Scientist: The target is a bacterial SRPBCC family protein: MLKVFVSSVIPAPADQVWAIVRDFNDMPSWHPIVTRSTIEGGKASDCIGCIRSLTLADGVKVREQLLSLSDYDYNFSYCILESGLDVENYVAKVEFTPVTDSDHTFGRWSVEFDTPPGKEQEMADIISRTVFQDGFDALKKHFQARD

The starting nanobody, numbered sequentially along its chain, is: QVQLVESGGGLVQAGDSLRLSCAASGRTVFTLADGWFRQALGKEREFVAVIILKDRDTYYTDSVKGRFTISRDNAKNTVYLQMNSLKPEDTAVYYCARALSWVGDVGNFEGYVDYWGQGTQVTVSS

Co-folded model of the target and the binder:
């Protein structure tokens, strides 16, 4: 079983960052890899057990299920039900903590998963960079306009 | 892993058109940008075009603007370069390139490239 962990500091208050990320169905509005998301079965996007059907920028489809959500602690967890990816038993968590002296946000994104033999480093590198770090970088850019 | 194979190159006359294709094989995950570079004999490899897959925004080097069009077919996992009004100065080996990271600075797209094709020759005679 592999573990991936990425952290980042986002230059915005935690409640503002959380307001964007907490919507399980709104990933396309902020994450560079996701073009479309729908919640299956007409469920609310904050309903535990709801499933988001994602379309990625390259056309790959992914189904993910919300496992937990805490507005008090600024975290949620999810798993992959189906994907075209070489991952199994994929369980991830996103967490945000206020950095009190700057009023910025410490973000943490972690996952545990399995791969076919020989794919371990490749998949860990792709997830940490393309999913986790790129996601944090896009959030940073959202709150820190170039000018 | 991912293999990129270019096709569609050849010998043409100035003013002609060509369409390059770059097919990807193997597992493709989290592709965020596809692009084209070219290398003329005795010169450094130079950027030609890039497409950012999420928004399908396109960017070109100045010498090809208005003549070349990059596009992508997600279903075929294939990127194209339509080259119109070809000039002898376009003679080069053309390489397709794929990035698995968000390209935050298009001016440095080469630094994001994870996979390169083997190249296809385009020769434009006067």
């Amino acid at each position: 079983m592999l573990k991936v962990f990425v952290s980042s500091v986002i230059p915005a208050p935690a409640d503002q960052v959380w307001a964007i990320v907490r919507d399980f169905n709104d990933m396309p509005s902020w994450h560079p890899i996701v073009t479309r998301s729908t919640i299956e079965g007409g469920k609310a996007s904050d309903c535990i057990g709801c499933i988001r059907s994602l379309t990625l920028a390259d056309g790959v489809k992914v189904r993910e299920q919300l496992l937990s959500l805490s507005d008090y602690d600024y975290n949620f967890s999810y798993c992959i039900l189906e994907s075209g990816l070489d991952v199994e038993n994929y369980v991830a968590k996103v967490e945000f903590t206020p950095v009190t002296d700057s009023d910025h946000t410490f973000g943490r994104w972690s996952v545990e998963f399995d791969t076919p033999p020989g794919k371990e480093q490749e998949m860990a590198d792709i997830i940490s960079r393309t999913v986790f770090q790129d996601g944090f970088d896009a959030l940073k850019k959202h709150f820190q306009a170039r000018d | 892993q991912v293999q990129l194979v270019e096709s569609g190159g050849g010998l043409v006359q100035a003013g002609d058109s060509l369409r390059l294709s770059c097919a990807a094989s193997g597992r493709t995950v989290f592709t965020l940008a596809d692009g084209w570079f070219r290398q003329a004999l005795g010169k450094e490899r130079e950027f030609v075009a890039v497409i950012i897959l999420k928004d399908r925004d396109t960017y070109y080097t100045d010498s090809v603007k208005g003549r070349f069009t990059i596009s992508r077919d997600n279903a075929k996992n294939t990127v194209y370069l339509q080259m119109n009004s070809l000039k002898p100065e376009d003679t080069a080996v053309y390489y397709c390139a794929r990035a698995l990271s968000w390209v935050g600075d298009v001016g440095n797209f080469e630094g994001y490239v994870d996979y390169w094709g083997q190249g296809t020759q385009v020769t434009v005679s006067s």

Colleague: All structures and binding outcomes here are computed predictions, not laboratory measurements.

Scientist: What does K54L do in the binder's CDR2?

Colleague: Predicted affinity falls sharply. Lysine hydrogen-bonds to the backbone of target P28 and H31 and rests against P32 and T35. Leucine's side chain cannot donate such bonds, and no reliable binding pose emerges.

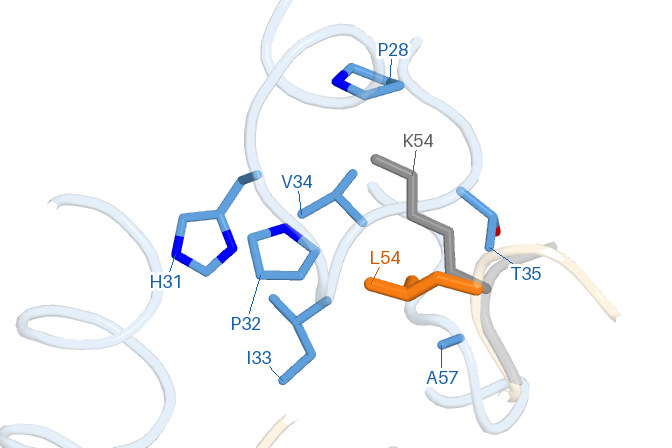
K54L overlaid on the parent's pose, with the old side chain gray, the new one orange, and target residues including P28, H31 and P32 blue. Only one of the repeated predictions is pictured each time, with dashes for its possible hydrogen bonds; a bond that most other predictions lack is treated as absent in the text.

Scientist: And K54I?

Colleague: It is also expected to hurt badly, again leaving the binder's placement uncertain. Hydrophobic bulk apparently cannot replace lysine's backbone bonds.

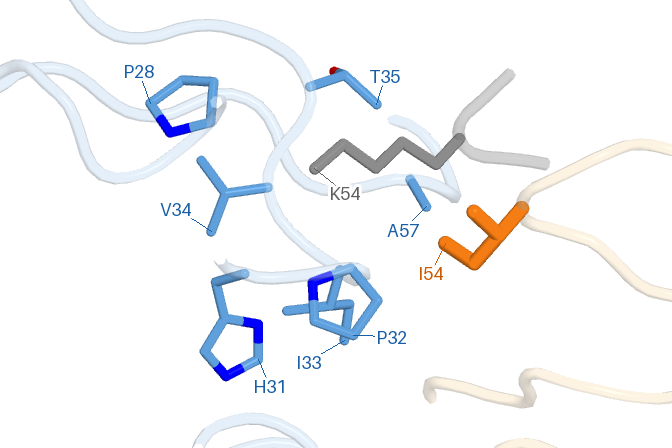
K54I beside target P28, H31 and P32.

Scientist: What about L32Q in CDR1?

Colleague: Predicted affinity rises, and this variant becomes the parent. Leucine touches target I33 and T130; glutamine keeps I33 and hydrogen-bonds to D134. Binder R27 also gains a bond to target G84's backbone. Leucine may be an awkward fit beside the acidic aspartate.

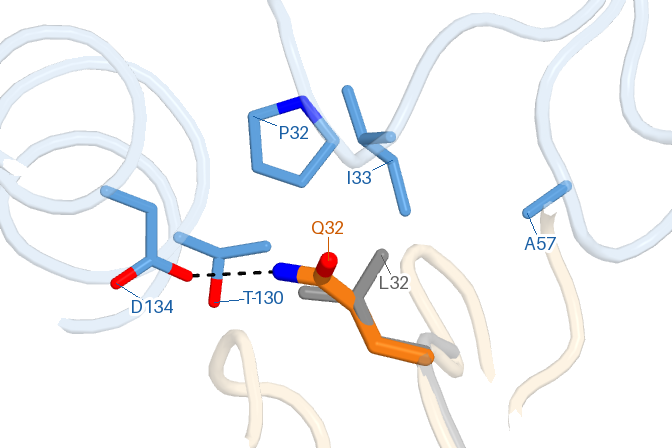
L32Q near target I33, T130 and D134.

Scientist: How does S101R in CDR3 fare?

Colleague: It is predicted to be neutral, so serine stays. A hydrogen bond to target R129 gives way to packing against it, which perhaps offsets bringing two positive charges together.

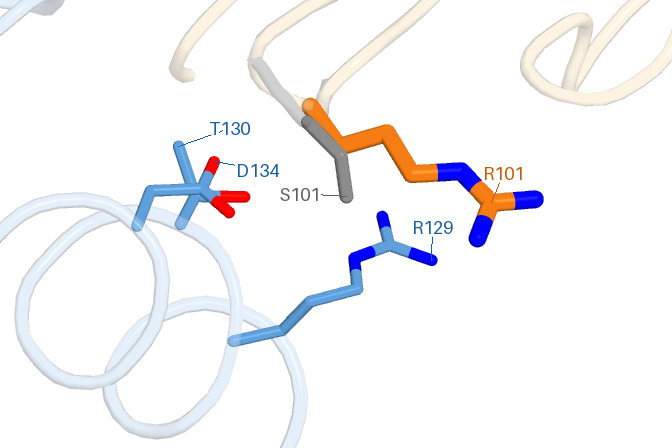
S101R beside target R129.

Scientist: Suppose T31K in CDR1 is paired with L100T in CDR3?

Colleague: Predicted affinity falls steeply. The parent's T31 and L100 bond through their backbones to target D58 and T130, respectively. The variant has no dependable pose to explain the loss, and neither replacement can be singled out.

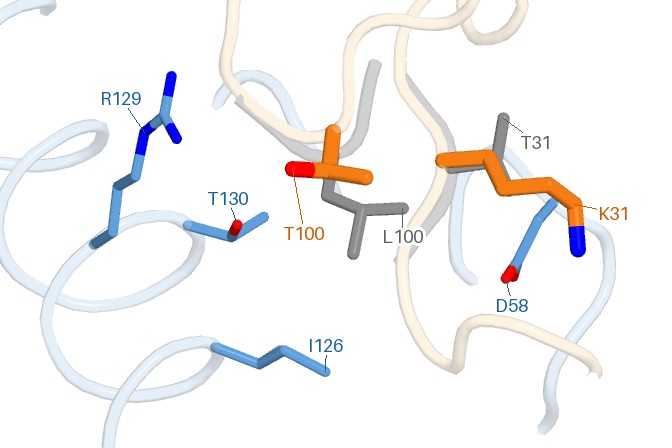
T31K and L100T with target D58, I126 and T130.

Scientist: What happens with V29H in CDR1?

Colleague: Predicted affinity holds steady, and valine stays. Histidine keeps the contact with target L85 and adds a hydrogen bond to D86, which may only repay the cost of displacing water.

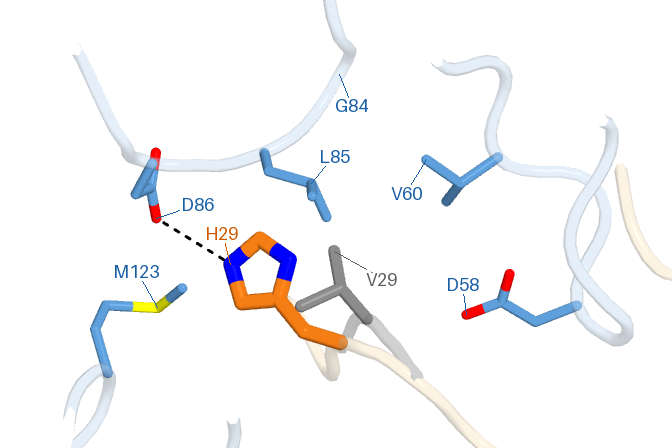
V29H near target L85 and D86.

Scientist: And F30W next door?

Colleague: It is expected to make little difference and is not kept. Phenylalanine sits among target I33, L56, L85, I126, T130 and V131. Tryptophan reaches V62 but gives up I126, T130 and a backbone bond to D58, while binder T31 gains contact with that aspartate. Either ring seems to suit this largely hydrophobic patch.

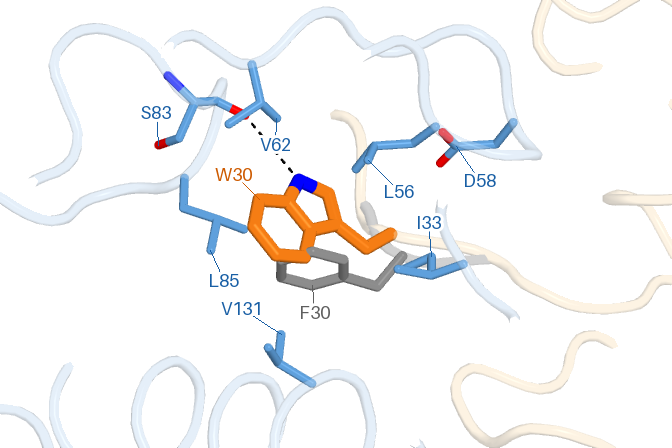
F30W among target I33, L56, V62, L85 and V131.

Scientist: What about S101P with Y115N, both in CDR3?

Colleague: The pair is predicted to be deleterious. Proline loses the hydrogen bond to target R129 and only grazes the surface, while binder position 115 has no consistent target contact either way. S101R loses that bond harmlessly, so altered loop shape is a plausible cause, from either replacement.

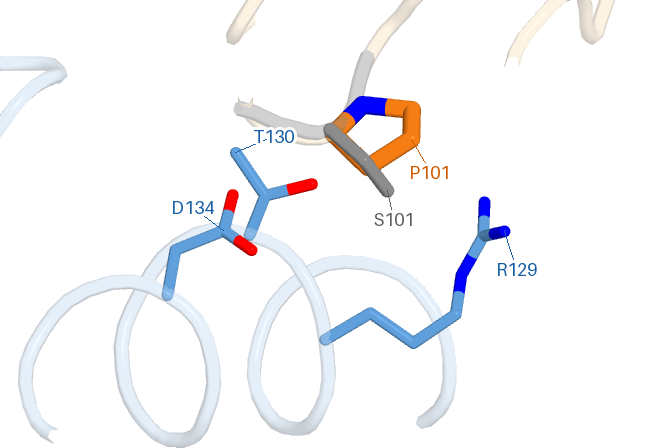
S101P near target R129, T130 and D134.

Scientist: Back in CDR1, what does Q32V do?

Colleague: Predicted affinity is about the same, and glutamine stays. Valine merely brushes target I33 and T130 and lacks the D134 bond, so that bond alone seems not to explain glutamine's advantage over leucine.

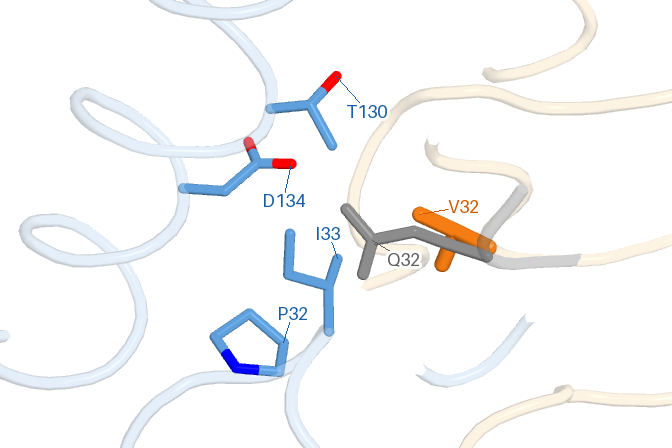
Q32V near target I33, T130 and D134.

Scientist: And L100I in CDR3?

Colleague: It is predicted to be neutral, leaving the parent unchanged. Isoleucine adds contact with target R129 and preserves the bond to T130, which comes from the binder's backbone and so is available to either isomer.

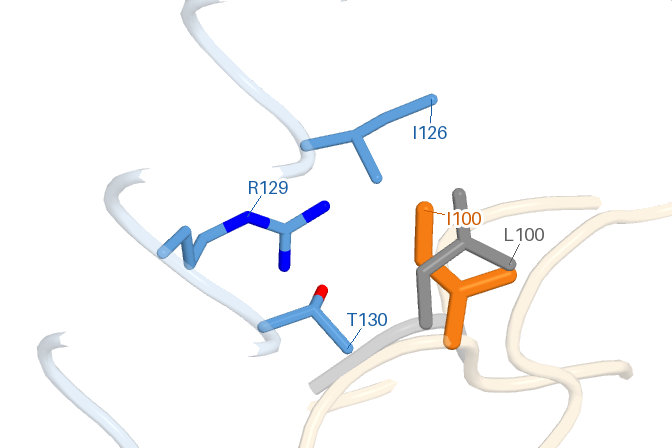
L100I beside target I126, R129 and T130.

Scientist: How about Q32Y together with W102Y in CDR3?

Colleague: That is expected to hurt. Binder Y32 trades target I33 and the D134 bond for contact with P32. Tryptophan spans target P32, D134, D137, A138 and K141; Y102 loses D137 and A138 but hydrogen-bonds to K141. Binder F30 also loses its backbone bond to target D58. Either replacement could be responsible.

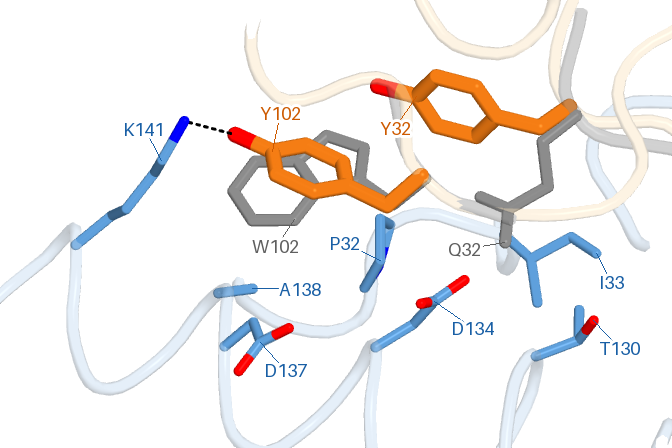
Q32Y and W102Y with target P32, I33, D134 and K141.

Scientist: What does W102N do alone?

Colleague: Predicted affinity hardly moves, and tryptophan stays. Asparagine retains only the contact with target P32 and its own backbone's bond to D134, suggesting that the large ring's wider reach is dispensable.

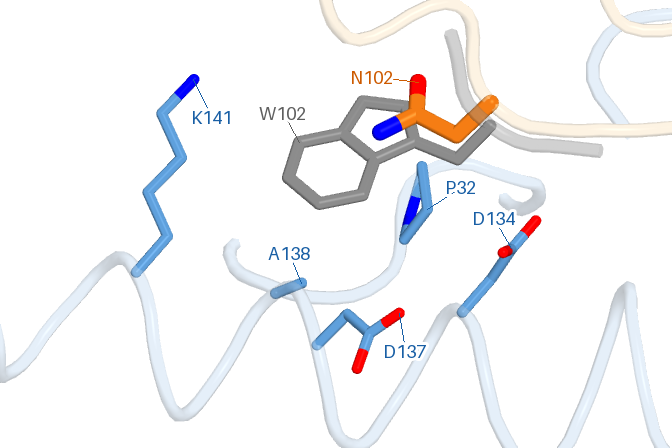
W102N near target P32, D134 and K141.

Scientist: And K54Y in CDR2?

Colleague: It is predicted to be strongly deleterious. In this parent, lysine bonds to the backbone of target P28, H31 and V34. Tyrosine keeps only the P28 bond and P32 contact, and binder Q32 loses its bond to target D134. A single hydroxyl probably cannot match an ammonium group serving several carbonyls.

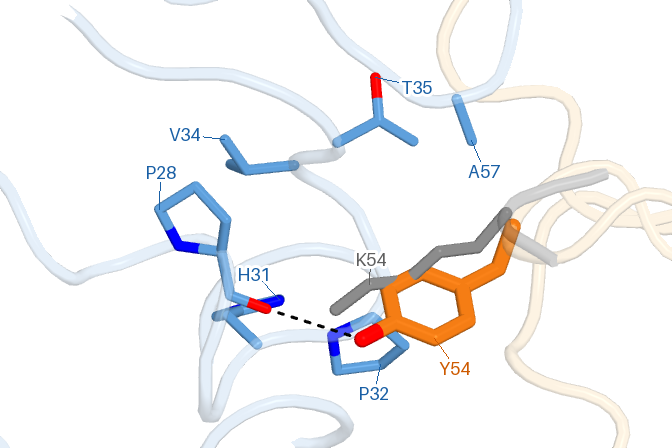
K54Y beside target P28, H31 and V34.

Scientist: What comes of G104W in CDR3?

Colleague: It is expected to help, and this variant is the new parent. Glycine scarcely reaches target K141, whereas tryptophan lies against it. The ring plausibly supplies a broad surface for that lysine's long side chain.

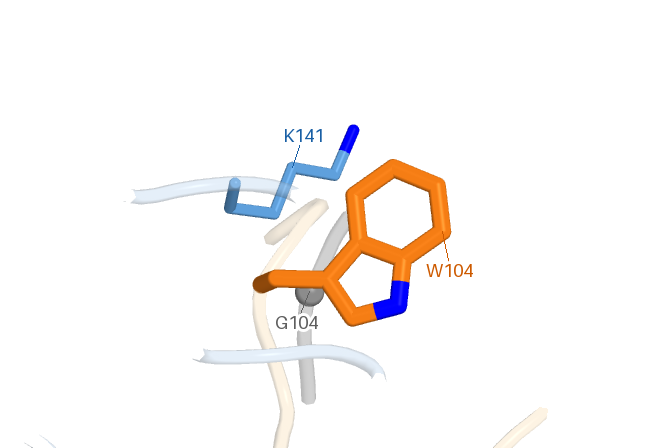
G104W beside target K141.

Scientist: What about combining V29G and W102H?

Colleague: Predicted affinity rises, and both carry forward. Binder position 29 exchanges contact with target L85 for a backbone bond to D58, perhaps through glycine's flexibility. Histidine keeps the target P32 contact and D134 bond but sheds tryptophan's other packing.

Nearby, binder R27, F30 and K54 gain contacts with target I126, M123 and T35, respectively. Binder R27 loses its salt bridge to target D86, F30 its contact with target L56, and T31 its bond to target D58. Neither replacement can take the credit alone.

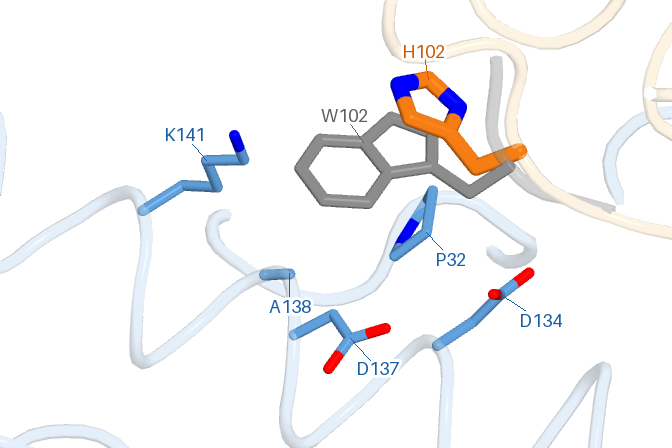
W102H near target P32, D134 and K141.

Scientist: How does S101T compare?

Colleague: It is predicted to be neutral, so serine remains. Threonine leans on target R129 instead of hydrogen-bonding to it, and binder T31 regains its bond to target D58. Serine's bond again looks optional.

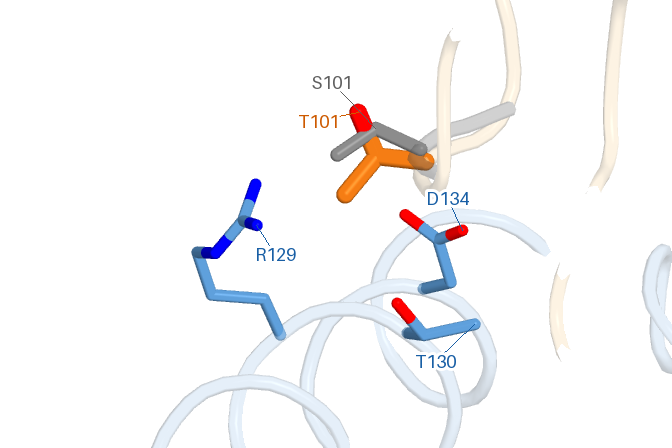
S101T beside target R129 and T130.

Scientist: And L53I in CDR2?

Colleague: Predicted affinity falls. Leucine touches target A57 and D58, but isoleucine reaches only A57. Binder R27 also loses its salt bridge to target E122 and contact with I126, and binder Q32 its bond to target D134. Branching nearer the backbone may shift how the loops sit.

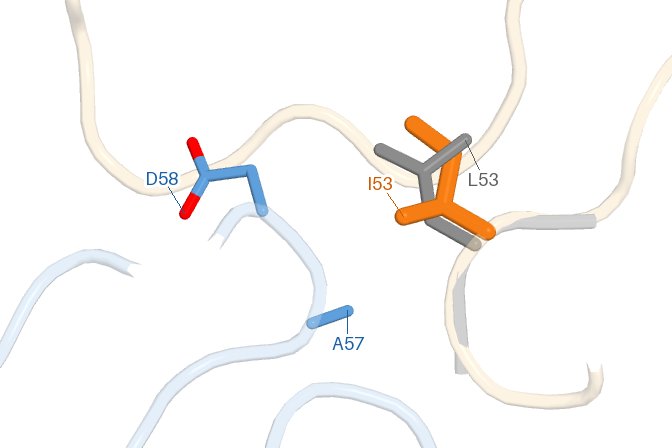
L53I beside target A57 and D58.

Scientist: What does F30L do in CDR1?

Colleague: It is expected to hurt. Leucine picks up target L56 and V60 but loses M123, V131 and the backbone bond to D58. Binder T31 bonds to that aspartate instead, while binder R27 and L100 both lose target I126. An aromatic ring probably fills this patch better.

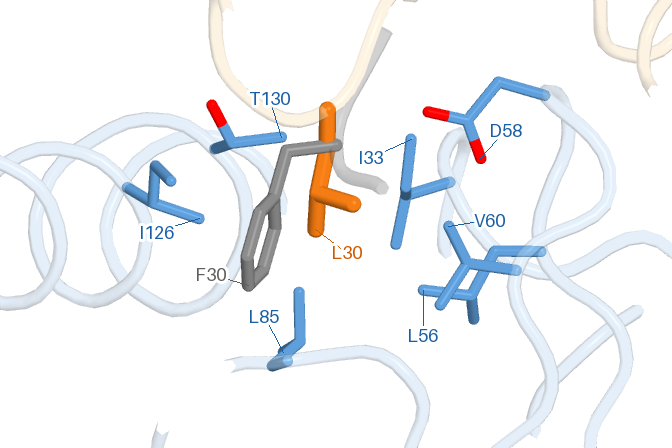
F30L among target I33, L56, V60, L85 and I126.

Scientist: Which design is best overall?

Colleague: The variant carrying V29G, L32Q, W102H and G104W, with a confidently modelled interface and predicted binding far better than the starting design's: QVQLVESGGGLVQAGDSLRLSCAASGRTGFTQADGWFRQALGKEREFVAVIILKDRDTYYTDSVKGRFTISRDNAKNTVYLQMNSLKPEDTAVYYCARALSHVWDVGNFEGYVDYWGQGTQVTVSS

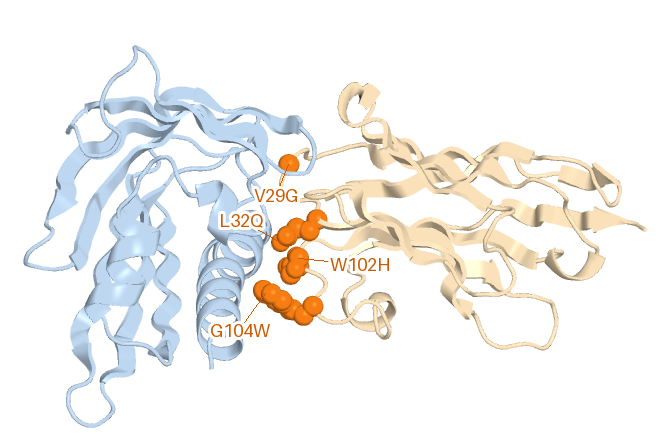
The final complex, with the target pale blue, the binder pale orange and the side chains that differ from the start as orange spheres.

Scientist: So what does this target want from a binder?

Colleague: The predictions favor lysine at binder position 54, bonding to the backbone of target P28, H31 and V34, and an aromatic ring at binder position 30, against target I33, L85 and V131. They also favor leucine at 53, beside target A57 and D58, and tryptophan at 104, which ends up covering target D137, A138 and K141.

Glutamine or valine suits binder position 32, and glycine at 29 with histidine at 102 is favored as a pair. Position 101 accepts serine, threonine or arginine, and 100 takes leucine or isoleucine. Binder R27 and D114 form salt bridges to target E122 and R129, though no variant replaces them.

The predictions argue against leucine, isoleucine or tyrosine at 54, isoleucine at 53 and leucine at 30, and against pairing T31K with L100T, S101P with Y115N, or Q32Y with W102Y.